# A helical minibinder against a Vibrio TfoX/Sxy protein

The binder covers a largely hydrophobic surface on a TfoX/Sxy family DNA transformation protein from Vibrio, where helices meet a stretch of strand and several arginines add positive charge. All structures and binding effects described here, however plausible, are computed rather than measured.

Target sequence: MPSGIYYFLIWFMPYSLRGYIWTIDHTIFNYRIKIMAHLFRQTFRPLEQLGRVSIKQIFGVTAFYVDNVLLVLHKSGELYLRGTSAQEGYFINKGYPKVHANTLGVCQNADYYKLPANPWSKYSLTLCEAEVALDQIKRSRSCYLSAPERLKDLPNMRFSTEQLLEKAGINSIEKLKNLGTIGAVEAIQHHTRYKPTIELVWSLEGAIQGIHRSQLPTNLKNALRTLVQSHC

Starting binder, 73 residues: MFERHKRELQRIIDEAQAGVEAGDTEKVGRKFREFMRRFLRYYPEANEGERKQLESMLVFMLAVIDINDYRNQ

Modelled complex:
Amino acid sequence: MPSGIYYFLIWFMPYSLRGYIWTIDHTIFNYRIKIMAHLFRQTFRPLEQLGRVSIKQIFGVTAFYVDNVLLVLHKSGELYLRGTSAQEGYFINKGYPKVHANTLGVCQNADYYKLPANPWSKYSLTLCEAEVALDQIKRSRSCYLSAPERLKDLPNMRFSTEQLLEKAGINSIEKLKNLGTIGAVEAIQHHTRYKPTIELVWSLEGAIQGIHRSQLPTNLKNALRTLVQSHC
Amino acid sequence: MFERHKRELQRIIDEAQAGVEAGDTEKVGRKFREFMRRFLRYYPEANEGERKQLESMLVFMLAVIDINDYRNQ
Repeated sequence: MPSGIYYFLIWFMPYSLRGYIWTIDHTIFNYRIKIMAHLFRQTFRPLEQLGRVSIKQIFGVTAFYVDNVLLVLHKSGELYLRGTSAQEGYFINKGYPKVHANTLGVCQNADYYKLPANPWSKYSLTLCEAEVALDQIKRSRSCYLSAPERLKDLPNMRFSTEQLLEKAGINSIEKLKNLGTIGAVEAIQHHTRYKPTIELVWSLEGAIQGIHRSQLPTNLKNALRTLVQSHC
Repeated sequence: MFERHKRELQRIIDEAQAGVEAGDTEKVGRKFREFMRRFLRYYPEANEGERKQLESMLVFMLAVIDINDYRNQ
């Protein structure tokens, strides 16, 4: 039986492409593609109960955002749920493998937990676990917003630096602090044409710590210089 | 040549996502048809590694369509 994808392609296919139907059948009806599409559908629908879902593809990783909070990652057929520091003991006790976002190829200072099979079943606690994570992340963001500081208002920061960070997807003080200095540098390198300088790196670290870059310990400044040079 | 095709497909995906965010179901449908016309031209000529990347893009585009359909039901 042709899938709904097959029906859709037949109805919209230009007549000049009919000769490729045989090749398309082997591709479009690949069980791996069907399984992956089903997994994505099974994932975004429960998450919509928590807020507005959006998705983004990042180097073979599909990121599921709920109310602009990155909450779930898909990589290579596996789902990973973001956990807060408060949830770490809970997830480790459940035996969910802990994976840092960088290991999954996502520039984020956050930990994820590999979900078991059928994580969205009605007998699973996954949606509740996701809701707790989302609520805790939102509360942390609300705290920063109730002390209404823009990125440009941090030490060492200027409007141009704020614009650069926003182009890299870093649009809040919370995001900057969650990513950390190295994560922010990697995001800038990945999403912009700007080549980060050591001065920017020290400025970012000082901003995160709430101090002028000249007040950073010398050993930290040297360590950051070394890390930037190895990434360049 | 393949990287240009991939960038063109990615632009179409981005435009479809913008349509989803705007609630513009007609735009999403047009972008999906545009995606499929190009995909069907590129896929037969692609090597194995390129085909895997195109398949990943197709899966993602299907997810965009599913979100659009879900919200308009």

The binder's helix 3 makes most of the contacts, lying against target Ile33, Met36, Phe40, Phe44 and Ile55, with support from helices 1 and 2. Each mutant is built from and compared with the template, meaning the best design so far.

## Contacts along helices 2 and 3

The first mutant has serine in place of Tyr43, which rests on target Thr27, and tryptophan in place of Glu55, which lies against target Ile33. The pair is predicted to render the binder far less potent at binding than the template. No reliable bound arrangement emerges. Losing an aromatic ring or adding a bulky one could be responsible, but the effects cannot be separated.

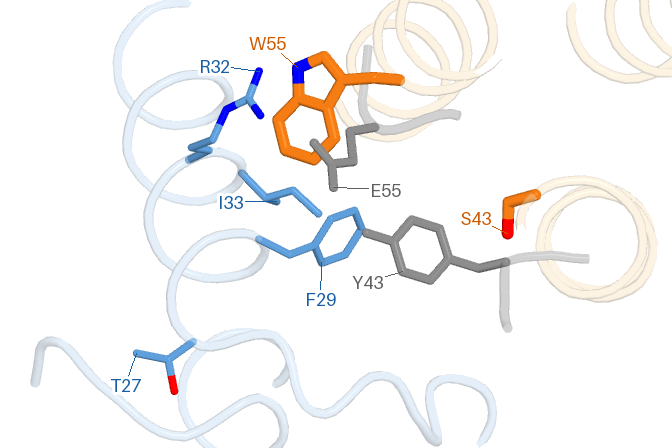
Serine in place of Tyr43 and tryptophan in place of Glu55, with old side chains gray, new ones orange, and target Thr27, Phe29, Arg32 and Ile33 blue. These views use one predicted model apiece and draw its polar contacts as dashes; the text counts only contacts that most of the models share.

Isoleucine in place of Tyr70 removes a ring that touches target Phe44, Arg45 and Glu48. In the modelled complex, this change is roughly affinity-neutral. The binder shifts, and isoleucine keeps the first two contacts, suggesting that an aliphatic side chain can cover this patch adequately.

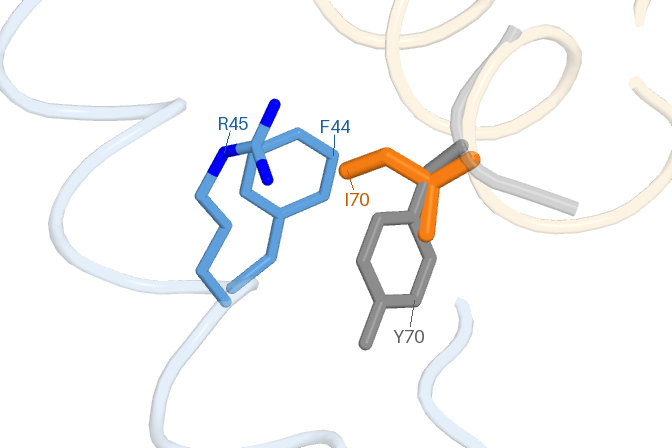
Isoleucine in place of Tyr70 beside target Phe44 and Arg45, with the old binder overlaid on the new pose.

Valine in place of Ile65 shortens a helix 3 side chain that has no stable target contact. By the model's reckoning, this mutant binds about as well as the template. Valine finds no lasting partner either, which may explain the indifference.

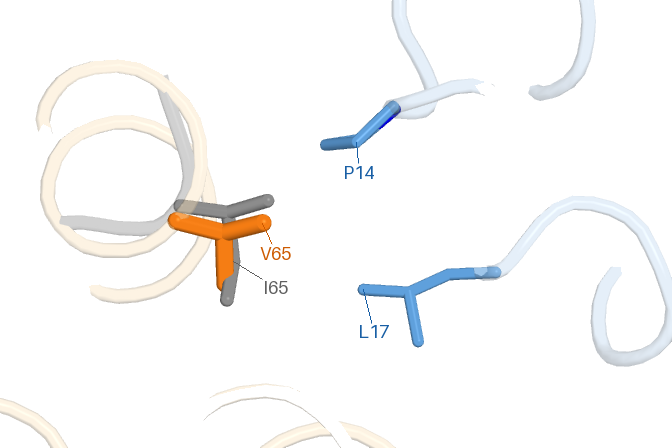
Valine in place of Ile65 near target Pro14 and Leu17, with the old binder overlaid on the new pose.

Isoleucine in place of Leu40 moves the branch point of a side chain that meets target Met13 and Ile24. The predicted verdict is neutral. Isoleucine only grazes target Ile28, and binder Asp66 loses contact with target Phe44, so the original contacts appear dispensable.

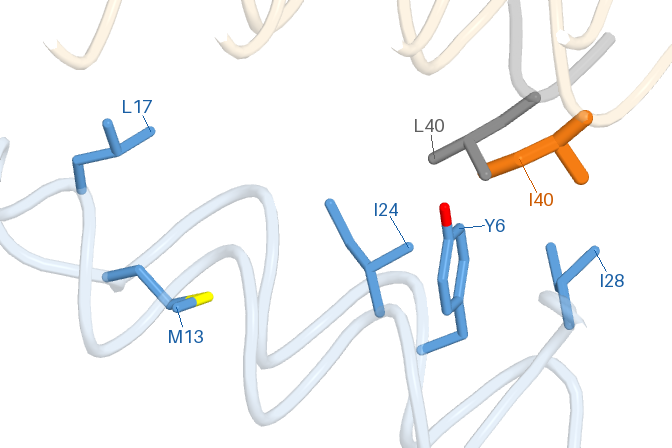
Isoleucine in place of Leu40, with target Tyr6, Met13, Leu17, Ile24 and Ile28.

## Polar contacts near the target's strands

Leucine in place of Met57 alters a helix 3 residue that just brushes target Gln57. The substitution is expected to leave the binder about as potent at binding as the template. The binder shifts and its Phe32 reaches target Tyr20, but leucine remains as peripheral as methionine, probably contributing little.

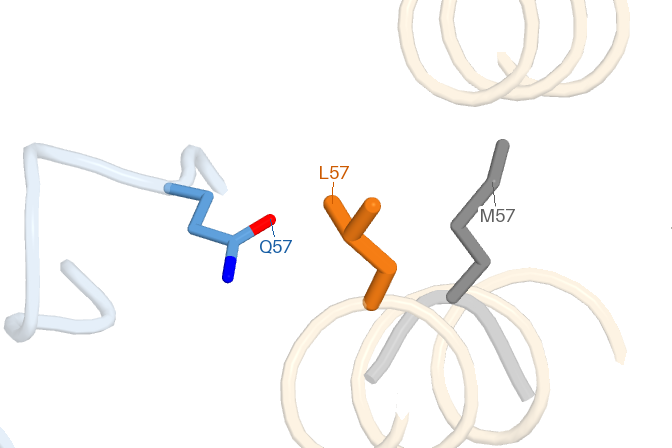
Leucine in place of Met57 near target Gln57.

On helix 1, aspartate in place of Glu21 shortens an acid that forms a salt bridge with target Arg52. The change is computed to be about affinity-neutral. Aspartate scarcely reaches the arginine, implying that this bridge adds little, as is common where water competes for the charges.

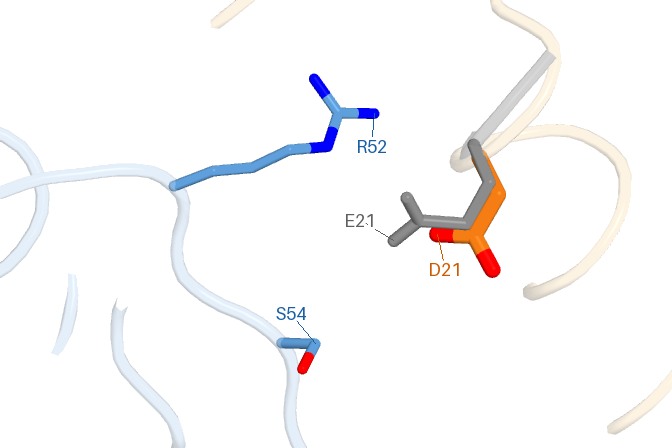
Aspartate in place of Glu21, with target Arg52 and Ser54.

With the starting design still the template, aspartate in place of Ser56 replaces a helix 3 residue that hydrogen-bonds to target Gln57. The model rates this mutant a stronger binder. Aspartate forms a salt bridge with target Arg32, and binder Lys52 now lies against the same arginine. Pairing with that positive charge is the likely benefit, and Asp56 is carried forward.

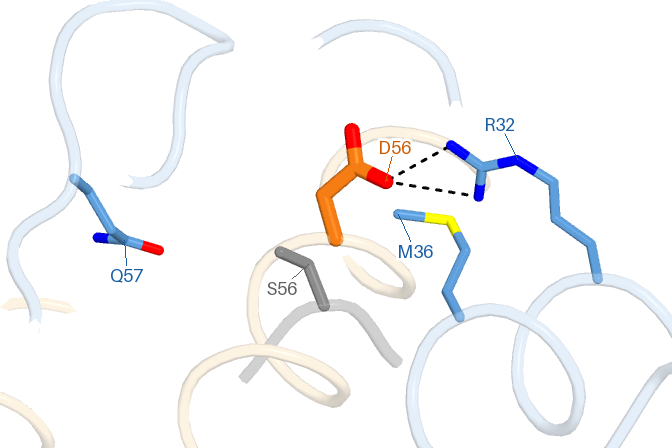
Aspartate in place of Ser56, with target Arg32, Met36 and Gln57.

## The C-terminal end of helix 3

Valine in place of Ile65 is now tested alongside Asp56, where the isoleucine still lacks a consistent partner. The computed verdict is neutral. Valine touches target Ile5 and Phe8, and binder Phe32 meets target Leu9, but these contacts bring no evident advantage. The template keeps isoleucine.

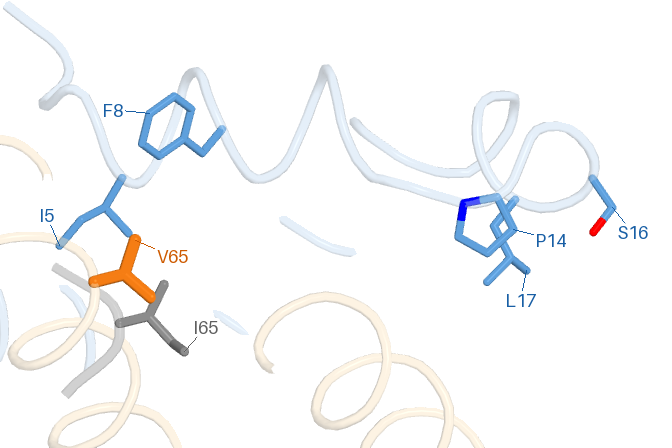
Valine in place of Ile65, with target Ile5, Phe8, Pro14, Ser16 and Leu17.

Glutamate in place of Asp69 lengthens an acid that makes no persistent target contact. Predicted binding potency stays about equal to the template's. Glutamate reaches target Pro14, while binder Phe32 and Leu40 pick up target Met13 and Thr27, respectively. These contacts may be too peripheral to matter, and aspartate stays.

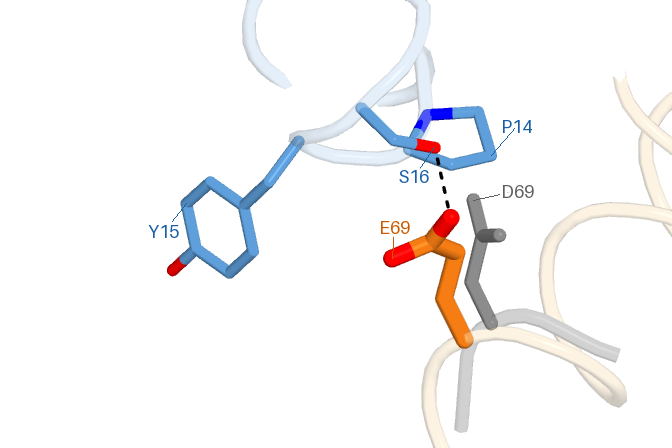
Glutamate in place of Asp69, with target Pro14, Tyr15 and Ser16.

## Helix 3 against the target's helices

Tryptophan in place of Val59 enlarges a side chain nestled against target Ile33, Met36 and Phe40. This change is predicted to be strongly affinity-reducing. The binder can no longer be placed with confidence, probably because an indole ring cannot fit the space that valine fills.

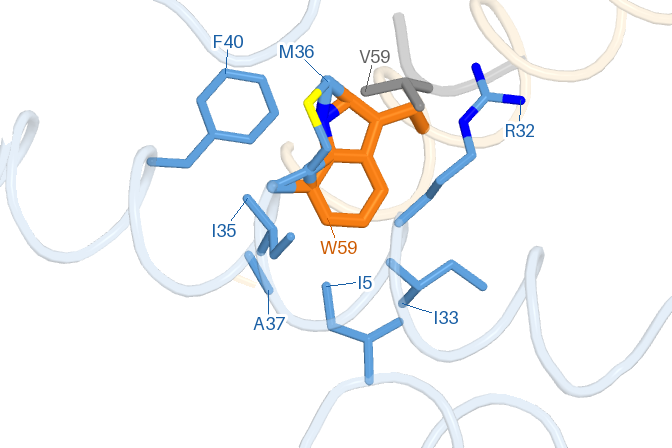
Tryptophan in place of Val59, with target Ile5, Arg32, Ile33, Ile35, Met36, Ala37 and Phe40.

One turn along, valine in place of Ala63 adds two methyl groups to a residue that sits against target Phe40. By the model's reckoning, the mutant is a far weaker binder than the template. No dependable complex is available to inspect, but the helices may approach too closely here to admit a branched side chain. Alanine stays.

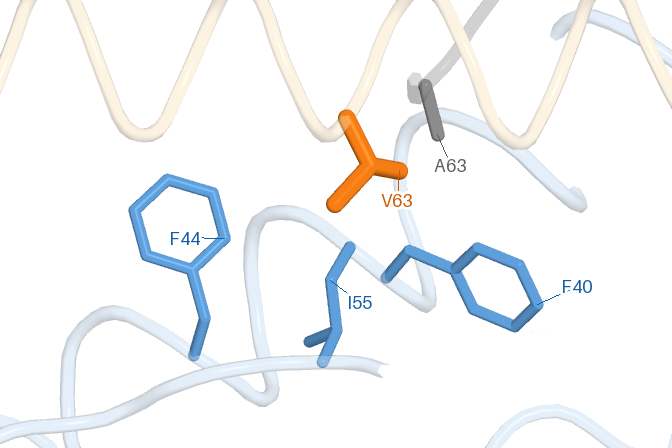
Valine in place of Ala63, with target Phe40, Phe44 and Ile55.

Glutamate in place of Lys52 reverses a positive charge lying against target Arg32. The predicted verdict is neutral. A salt bridge replaces the like-charge pairing, yet perhaps adds little because binder Asp56 already engages that arginine. The template keeps lysine.

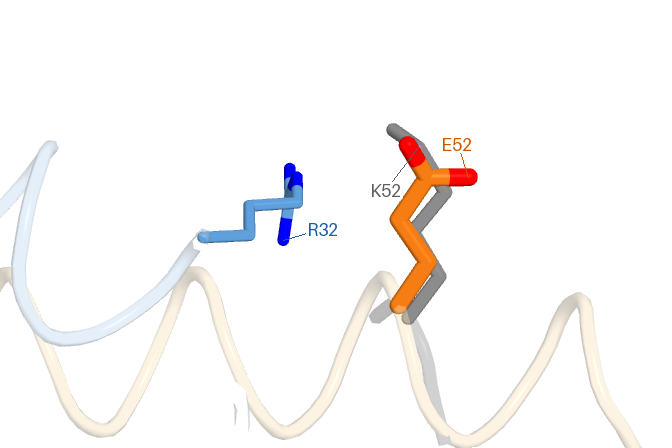
Glutamate in place of Lys52 beside target Arg32.

## Positions in and around the contact face

The next mutant combines lysine in place of Pro44, on helix 2, with valine in place of Ile65. Neither old residue holds a steady target contact in the current template. Together, the substitutions are predicted to render the binder far more potent at binding, and both are carried forward.

Val65 settles against target Pro14 and Leu17, Lys44 has no regular partner, and the charges of binder Lys52 and target Arg32 move apart in this model. Since valine alone is neutral on the same template, the gain seems to require Lys44, by itself or in combination. Proline lacks a backbone amide hydrogen, so replacing it may allow a more regular helix.

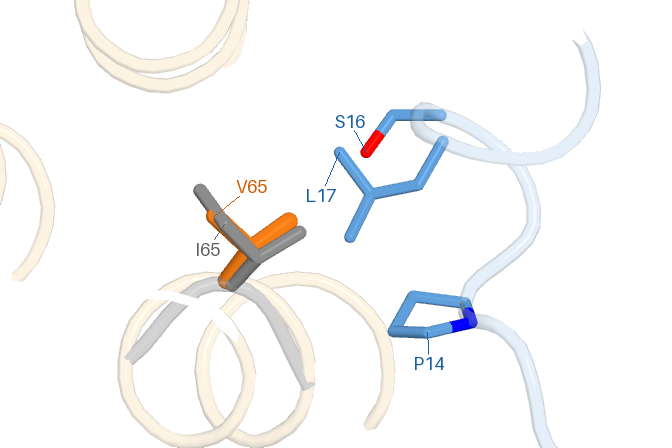
Valine in place of Ile65 near target Pro14, Ser16 and Leu17, with the old binder overlaid on the new pose.

Alanine in place of Gly19 adds a methyl group at a helix 1 position with no sustained target contact. The change is computed to be affinity-enhancing and joins the template. Alanine also stays clear of the target, so contacts do not explain the gain. Its greater helix propensity may steady the binder's fold.

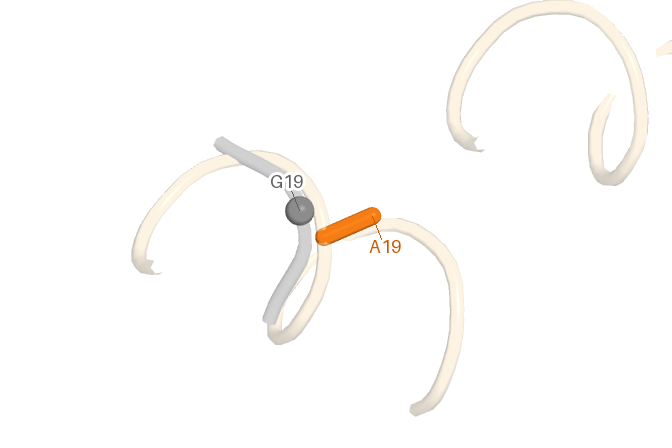
Alanine in place of Gly19, with no target residue close enough to be drawn.

Tyrosine in place of Asp56 and valine in place of Asp66 remove two acids from helix 3. The first pairs with target Arg32, while the second pairs with target Arg41 and touches target Pro14 and Phe44. The predicted verdict is a large loss, and the template stands.

Tyr56 now meets target Phe59 and Gly60, and Val66 meets target Ala37, Phe40 and Arg41. Binder Gln10 gains a hydrogen bond to target Gln57, but binder Met36 loses target Tyr20, and binder Phe39 and Leu40 lose target Ile28. The new contacts apparently cannot repay the lost salt bridges and helix 2 packing, though neither substitution can be blamed alone.

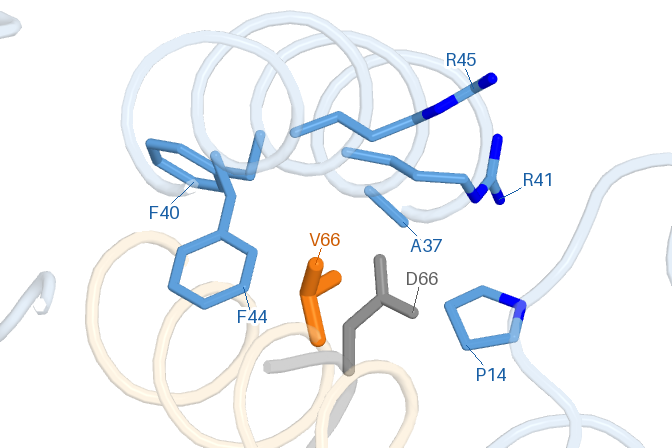
Valine in place of Asp66, with target Pro14, Ala37, Phe40, Arg41, Phe44 and Arg45.

## The whole interface

The best design carries Ala19, Lys44, Asp56 and Val65. It is predicted to bind far better than the starting design, through a confidently modelled interface.

Final binder: MFERHKRELQRIIDEAQAAVEAGDTEKVGRKFREFMRRFLRYYKEANEGERKQLEDMLVFMLAVVDINDYRNQ

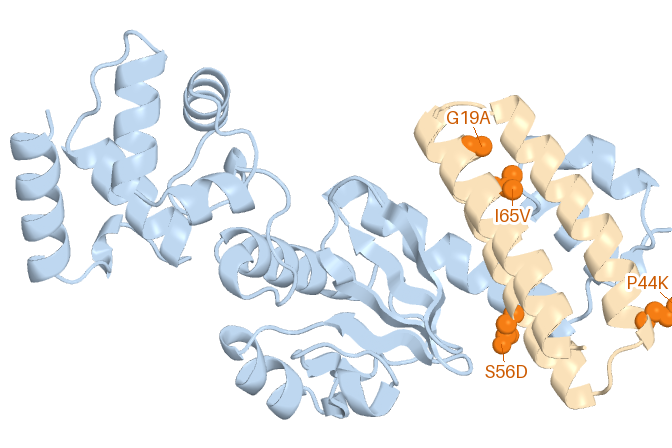
The final complex, with the target pale blue, the binder pale orange and side chains that differ from the start as orange spheres.

The predictions favor a closely fitted hydrophobic face on helix 3. Binder Val59 and Ala63 meet target Phe40, binder Phe60 and Ile67 cover target Ile55, and binder Val65 lies against target Pro14 and Leu17. Helix 2 adds hydrophobic contacts with target Tyr20 and Ile28. Around this core, the models favor acids at binder positions 56 and 66, facing target Arg32 and Arg41, and apparently helix-forming residues at binder positions 19 and 44.

Binder positions 21, 40, 52, 57, 69 and 70 tolerate the substitutions tried, and an added contact or salt bridge does not by itself raise predicted affinity. What the predictions discourage is extra bulk at binder position 59 or 63, removing the acids at 56 and 66 together, and pairing serine at 43 with tryptophan at 55.